Shaping a minibinder against Protein Ves

A methionine, long, flexible and greasy, lies in a loop of Protein Ves, with charged side chains and small alanines and glycines spread over the surrounding surface. That surface was our target, and our starting point was a helical minibinder of 65 residues.

The target sequence: MEYFDMRKMSVNLWRNAAGETREICTFPPAKRDFYWRASIASIAANGEFSLFPGMERIVTLLEGGEMLLESADRFNHTLKPFQPFAFAADQVVKAKLTAGQMSMDFNIMTRLDVCKAKVRIAERTFTTFGSRGGVVFVINGAWQLGDKLLTTDQGACWFDGRHTLRLLQPQGKLLFSEINWLAGHSPDQVQ

The starting binder: PTDQREIAAAVRELTDKYGWGVFRRVFRELQAVNAKGVEEGASSEEVAERFREVMARAYEEAAEQ

Predicted starting complex, target first:
């Protein structure tokens, strides 16, 4: 279990200065050739997503302006709040914003044929399945995870175990990304 | 677009110097300005001027700390 707080995270600038990325975690930890990676991007200008051959990327708009995602002749998609959108990360994808808008989005990348992610917004207490990876990010409300209290812009990631996210107040939103291993793979075999 | 790149650079500079808390405040203020401009039917020029006001205030407040 690794807890994170956006206030304490390192920043990676995009090549053309359109945005910034804050890495939440990778699996394996701190490895360039990861099987999956979670991050939050802040985008303030038109730009392009970095290429990651062999990966799938799921982008979820958390807050701010809607983004138009374009990939030449493959797709033209408007990214709306809390609606995950998946694409193969081996293609050039342009992000376009209305002038003067900014957006904040969650990214999860998974290596094809090794693992697969699902992303959803939770508004109630839930318990995860074991033998799966997970990432949670608090959008609002107070959420209890074990003995830790998580509030806005805080979260956690894990690589295995059963975890309960308990909503302590009548209202709250939390992004949950579950990472499931595909046949013939497991977290114990990845070292 | 020049205005988009200028705003992005200013927000990045503030964030690099003053951290996530300043970014979060500026981010939300810019969103509020945009949302109000849409509600009022404000022109792009009016919204851009309001953005500049947010940025100017953010620099002043950050410099006082």
């Amino acid at each position: 279990m690794e807890y994170f707080d956006m206030r304490k995270m390192s920043v990676n600038l995009w090549r053309n200065a359109a945005g910034e990325t804050r890495e939440i975690c990778t699996f394996p930890p701190a490895k360039r050739d990861f099987y999956w990676r979670a991050s939050i991007a802040s985008i303030a200008a038109n730009g392009e997503f970095s290429l990651f051959p062999g990966m799938e990327r799921i982008v979820t708009l958390l807050e701010g302006g809607e983004m138009l995602l374009e990939s030449a002749d493959r797709f033209n998609h408007t990214l709306k709040p809390f609606q995950p959108f998946a694409f193969a990360a081996d293609q050039v994808v342009k992000a376009k914003l209305t002038a003067g808008q900014m957006s904040m989005d969650f990214n999860i990348m998974t290596r094809l044929d090794v693992c697969k992610a699902k992303v959803r917004i939770a508004e109630r207490t839930f318990t995860t399945f074991g033998s799966r990876g997970g990432v949670v990010f608090v959008i609002n409300g107070a959420w209890q995870l074990g003995d830790k209290l998580l509030t806005t812009d805080q979260g956690a990631c894990w690589f295995d175990g059963r975890h309960t996210l308990r909503l302590l107040q009548p209202q709250g939103k939390l992004l949950f990304s579950e990472i499931n291993w595909l046949a013939g793979h497991s977290p114990d075999q990845v070292q | 677009p020049t205005d988009q790149r200028e705003i992005a650079a200013a927000v990045r500079e503030l964030t690099d110097k003053y951290g996530w808390g300043v970014f979060r405040r500026v981010f939300r203020e810019l969103q509020a300005v945009n949302a109000k401009g849409v509600e009022e039917g404000a022109s792009s020029e009016e919204v851009a001027e309001r953005f500049r006001e947010v940025m100017a205030r953010a620099y002043e407040e950050a410099a006082e700390q």

The methionine was the target's Met102, and the binder's Val11, Phe23 and Phe27 rested against it. Every structure and effect described here was computed, with the predicted interface as the basis for judgment, and none was measured. Each step edited the best design so far, the incumbent, and was compared with it.

We began with Q4R and F51W together. Gln4, on the binder's first helix, lay against the target's Ala45 and hydrogen-bonded to Asn46 and the Leu97 backbone, while Phe51, on the third helix, touched Gly100. The pair was predicted to weaken binding and was dropped. The model could not place this variant reliably. Both replacements are bulkier, so crowding was possible, but neither could be blamed alone.

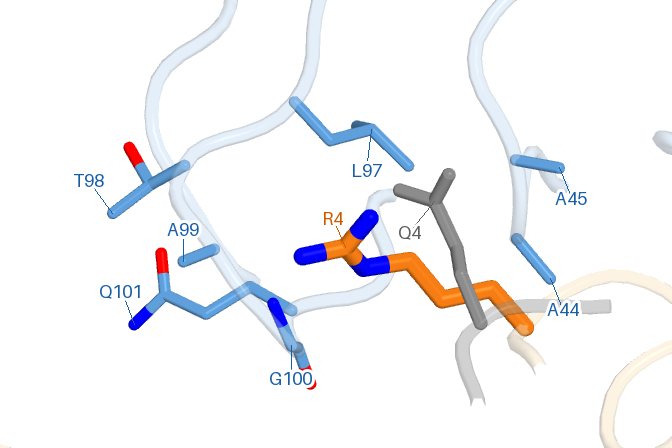
Q4R near the target's Ala45 and Leu97, with the old side chain gray, the new one orange and target residues blue. Dashes in these pictures mark polar contacts in a single prediction; the description keeps to bonds found in a majority of the models.

Next came R24Y, on the second helix. The binder's Arg24 formed salt bridges with the target's Glu63 and Asp153 and leaned on Met104 and Asp153. This variant ranked lower, and its pose was uncertain. Tyrosine has no positive charge to offer those acids, which probably explained the loss.

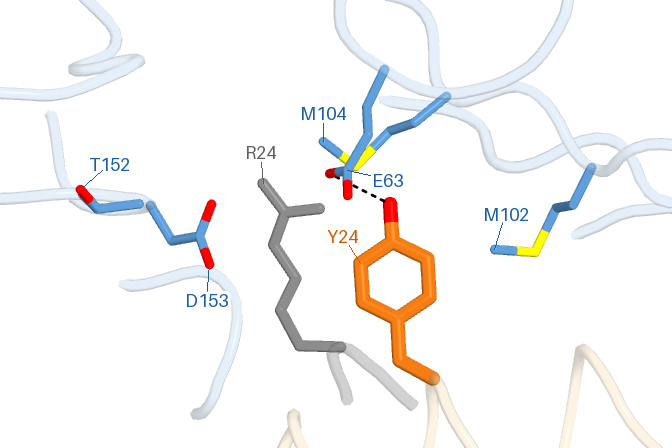
R24Y beside the target's Glu63, Met104 and Asp153.

G21D added a side chain on the same helix, where the binder's glycine had made no lasting contact. Binding was predicted to strengthen, and this became the incumbent. Asp21 settled against the target's Arg7 in a salt bridge, although the binder's Arg24 stopped packing against Asp153. The new charge pair was the likely benefit, and replacing glycine may also have steadied the helix.

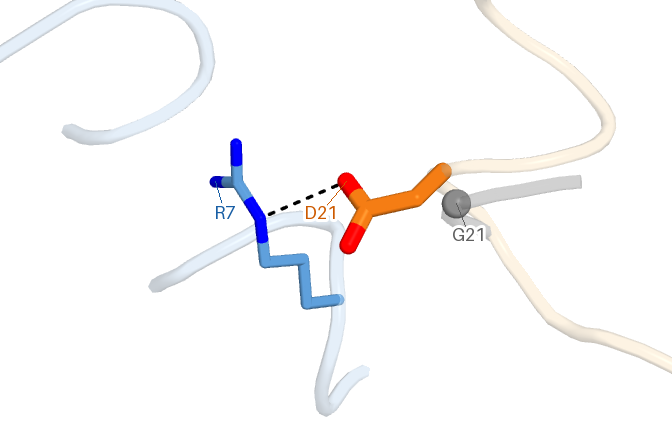
G21D with the target's Arg7.

With R24M we returned to the arginine that bridged the target's Glu63 and Asp153. The design came out behind in the prediction, and no dependable pose emerged. Methionine keeps much of arginine's length and flexibility without its charge, so reach alone seemed insufficient.

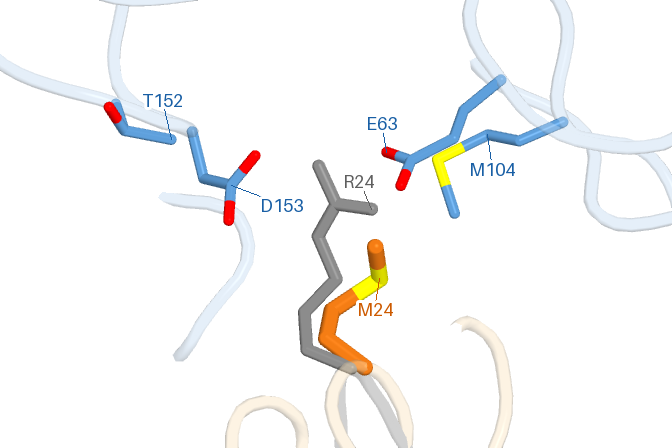
R24M among the target's Glu63, Met104 and Asp153.

R12F changed a first-helix arginine that touched the target's Leu13 and hydrogen-bonded to the Ala17 backbone. The variant was predicted to bind more tightly and took over as incumbent. Phe12 kept Leu13 and spread across Ala18, Gly19, Glu20, Ser42 and Ala44. Small residues leave room for a ring to lie close to the backbone, and that broad cover plausibly outweighed the lost hydrogen bond. Elsewhere, the binder's Phe23 gained the target's Met104, while Gln31 came away from Gly64.

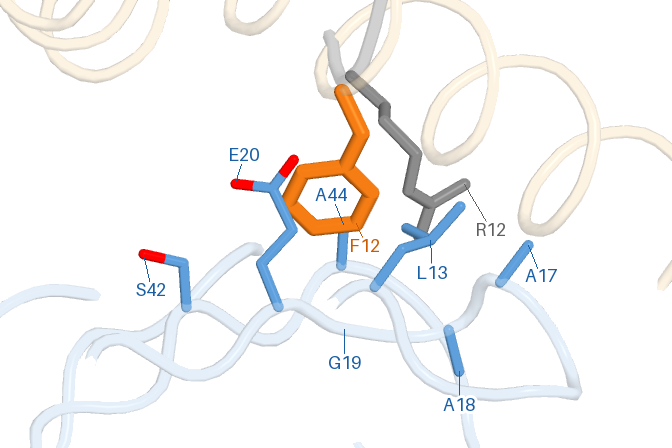
R12F with the target's Leu13, Ala17, Gly19, Ser42 and Ala44.

The following step combined F12D and F27E. The binder's Phe12 covered the patch just described, and Phe27, on the second helix, lay across the target's Glu63, Gly64, Met102, Ser103 and Met104. By the model, this design was far less likely to bind, and it had no trustworthy pose. Each edit swapped a ring for an acid near a target glutamate, so lost packing and repulsion may both have contributed, in unknown shares.

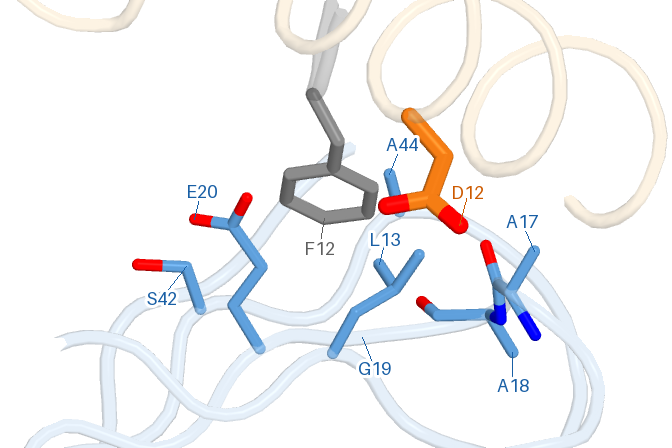
F12D, with the variant laid onto the earlier design's pose, near the target's Leu13, Glu20 and Ala44.

Q4S and A8I arrived together on the first helix. The binder's Gln4 touched the target's Ala45 and hydrogen-bonded to Asn46, and Ala8 rested on Ala44. Predicted binding weakened sharply. Ser4 held no stable contact, Ile8 reached both Ala44 and Ala45, and the binder's Phe23 lost Met104. Serine was probably too short to replace glutamine, or isoleucine may have wedged the helix outward; the pairing left that open.

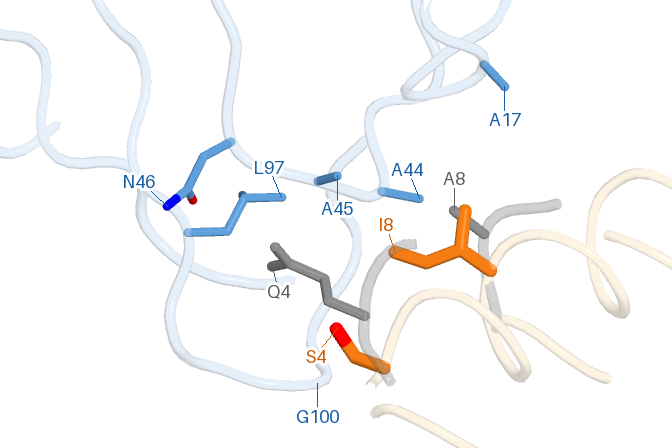
Q4S and A8I along the target's Ala44, Ala45 and Asn46.

Then we tried R24N, replacing the binder arginine that paired with the target's Glu63 and Asp153 and touched Met104. It ranked much lower, with no reliable placement. Asparagine is polar but short and neutral. Taken with tyrosine and methionine, it suggested that this position needed a positive charge.

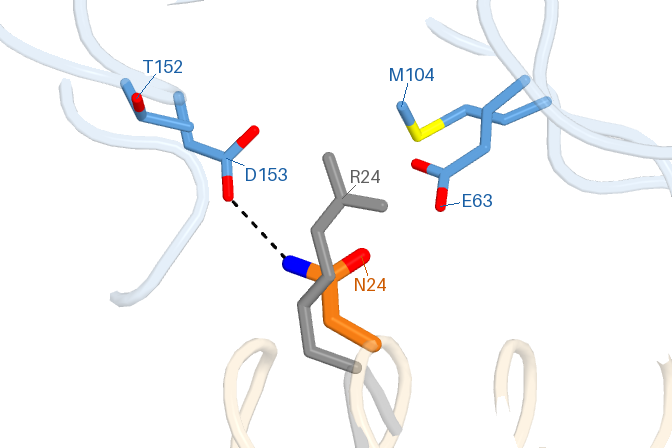
R24N near the target's Glu63, Met104 and Asp153.

F12S removed the binder ring that stretched from the target's Leu13 to Ala44. The variant was predicted to bind more weakly, so phenylalanine stayed. Ser12 made only a hydrogen bond to the target's Glu20, apparently a poor exchange for broad packing.

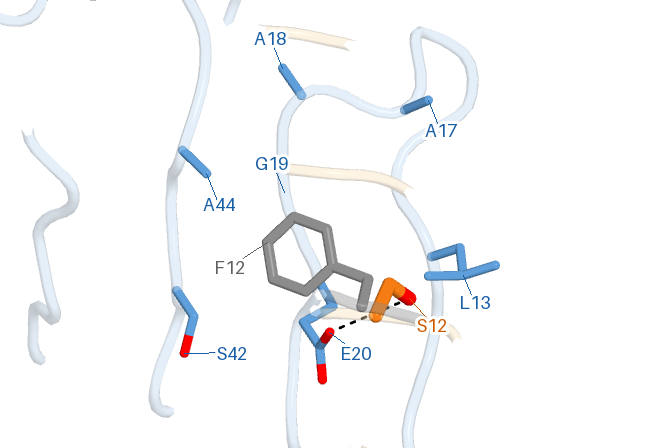
F12S with the target's Leu13, Glu20 and Ala44.

T15D edited a first-helix threonine that only grazed the target's Glu20 and Arg22. It came out ahead in the prediction and was carried forward. Asp15 formed a salt bridge with Arg22 while pressing against Glu20, so the attraction seemed to outweigh the like charge next door. The binder's Phe12 also picked up the target's Ile43, Asn34 shifted from Gln101 to Gly100, and Phe23 lost Met104.

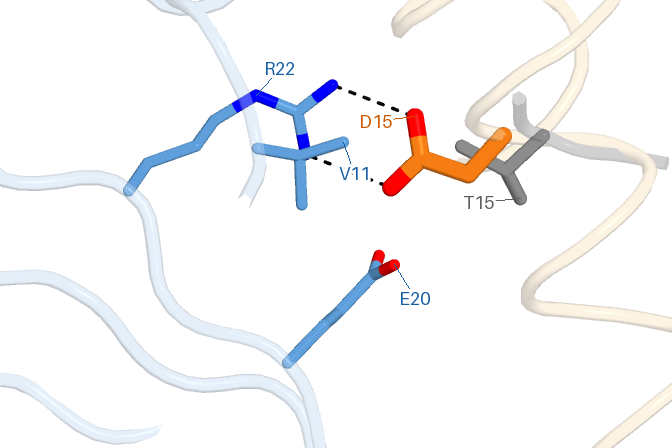
T15D beside the target's Glu20 and Arg22.

We then paired D15N with Q31E. The binder's Asp15 held that bridge to Arg22, and Gln31, on the second helix, only brushed the target's Gly64 and Gln101. The edits were predicted to weaken binding greatly. Asn15 kept just a hydrogen bond to Arg22, and Glu31 lay on Gly64. The binder's Phe23 lost Ser42, and Asn34 moved back to Gln101. Giving up the salt bridge could have hurt, as could bringing an acid toward the target's Glu63, but the two were not separated.

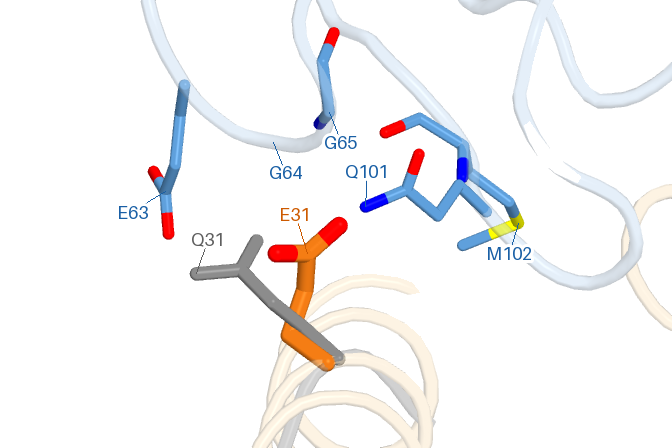
Q31E near the target's Glu63, Gly64 and Gln101.

F12L put leucine in place of the binder ring, whose footprint now ran over the target's Leu13, Ala18 to Glu20, and Ser42 to Ala44. The model made this design less likely to bind. Leu12 reached only Gly19, Glu20 and Ala44, and the binder's Gln4 lost its bond to the Asn46 backbone. Being hydrophobic was apparently not enough without the ring's breadth.

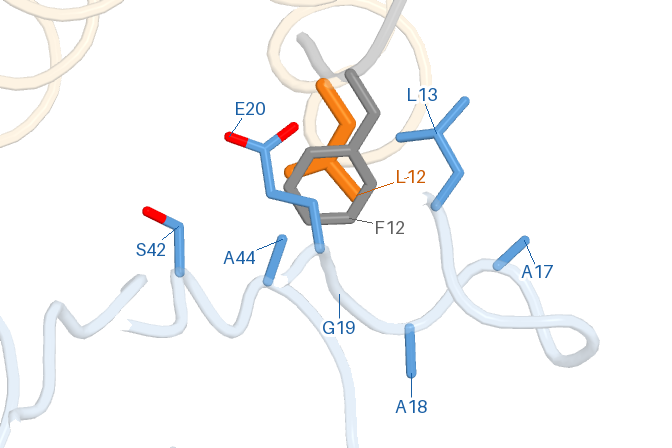
F12L with the target's Leu13, Gly19, Glu20 and Ala44.

R5K altered a first-helix arginine that hydrogen-bonded to the backbones of the target's Asn16 and Asn46. The ranking was about the same, and the incumbent stayed. Lys5 found no regular partner, while the binder's Gln31 regained Gly64. Those arginine bonds may have been worth little, or their loss may have been offset.

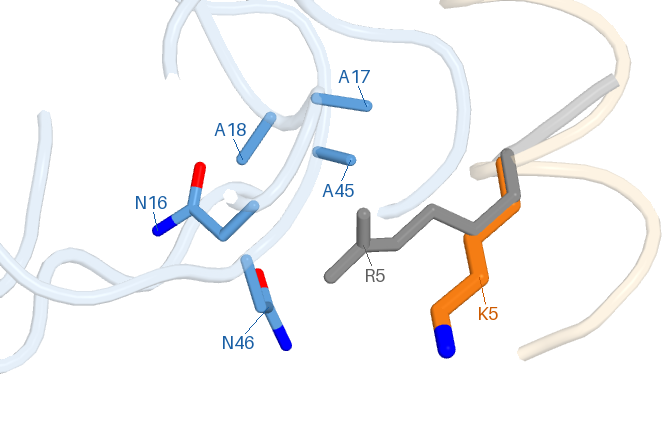
R5K near the target's Asn16 and Asn46.

R24K and Q31N were made together. The binder's Arg24 still bridged the target's Glu63 and Asp153 and touched Met104, while Gln31 skimmed Gly64 and Gln101. This design was predicted to bind more tightly and became the incumbent. Lys24 kept only Asp153, packing against it in a salt bridge. Asn31 nestled against Gln101 and Met102, hydrogen-bonding to Gln101 through its own backbone and to the backbone of Met102. The binder's Asn34 gained bonds to the Ala99 and Gly100 backbones.

Some packing went: the binder's Val11 left Met102, Phe12 left Ile43, and Phe51 left Gly100. Plausibly lysine preserved the needed charge while the shorter amide let the helix fit the target loop, though neither edit could claim the gain alone.

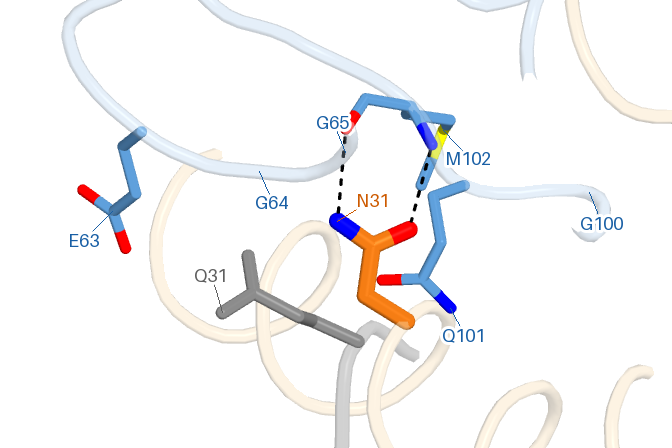
Q31N with the target's Gly64, Gln101 and Met102.

N34Q lengthened the second-helix asparagine that touched the target's Gly100 and bonded to the Ala99 and Gly100 backbones. Predicted binding was essentially unchanged, and asparagine was retained. Gln34 kept the Ala99 bond and lay along Ala99, Gly100 and Gln101, and the binder's Arg5 gained Ala45. Extra packing seemed to balance the missing hydrogen bond.

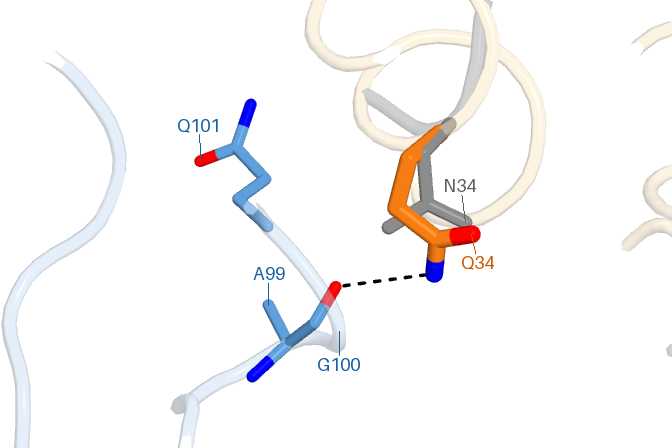
N34Q along the target's Ala99, Gly100 and Gln101.

A35R replaced a second-helix alanine that scarcely reached the target's Gln101. It ranked level with the incumbent and was not kept. Arg35 hydrogen-bonded to Gln101, but at the rim of the interface such a bond probably did little more than replace one with water.

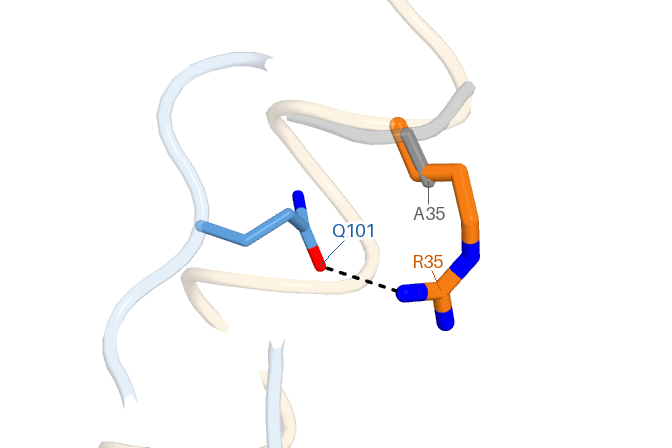
A35R beside the target's Gln101.

The best design overall therefore carried R12F, T15D, G21D, R24K and Q31N. It ranked far higher than the start, with a confidently predicted interface.

The final binder: PTDQREIAAAVFELDDKYGWDVFKRVFRELNAVNAKGVEEGASSEEVAERFREVMARAYEEAAEQ

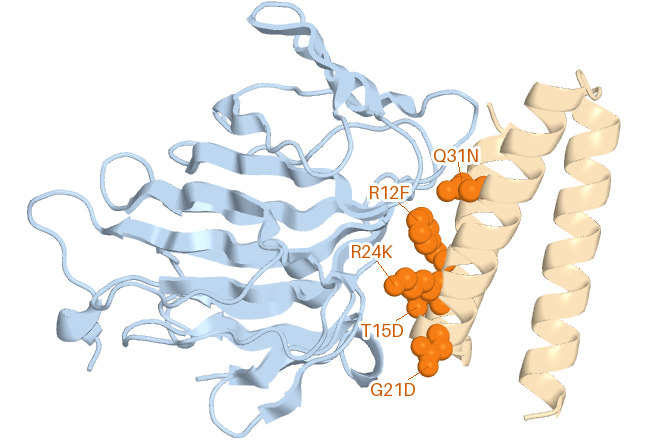
The whole final complex, with the target pale blue, the binder pale orange and side chains that differ from the start as orange spheres.

So what did this target want? The predictions favored a broad aromatic ring at binder position 12, over the target's Leu13, Gly19 and Ala44, and acids at positions 15 and 21, facing Arg22 and Arg7. They favored a positive side chain at 24 for Asp153 and, alongside lysine there, asparagine at 31 against the loop around Met102, with either amide at 34.

The binder's Trp20 lay on the target's Met6, Arg7, Arg22, Met104 and Asp153, Phe23 on Ser42 and Met104, and Arg28 paired with Glu63, though none was tested by an edit. Gln4 and Phe27 looked worth keeping, but were changed only in pairs. The edits at 5 and 35 made little difference. What the predictions discouraged was a neutral residue at 24, a smaller side chain at 12 and, less certainly, new acids near the target's Glu63.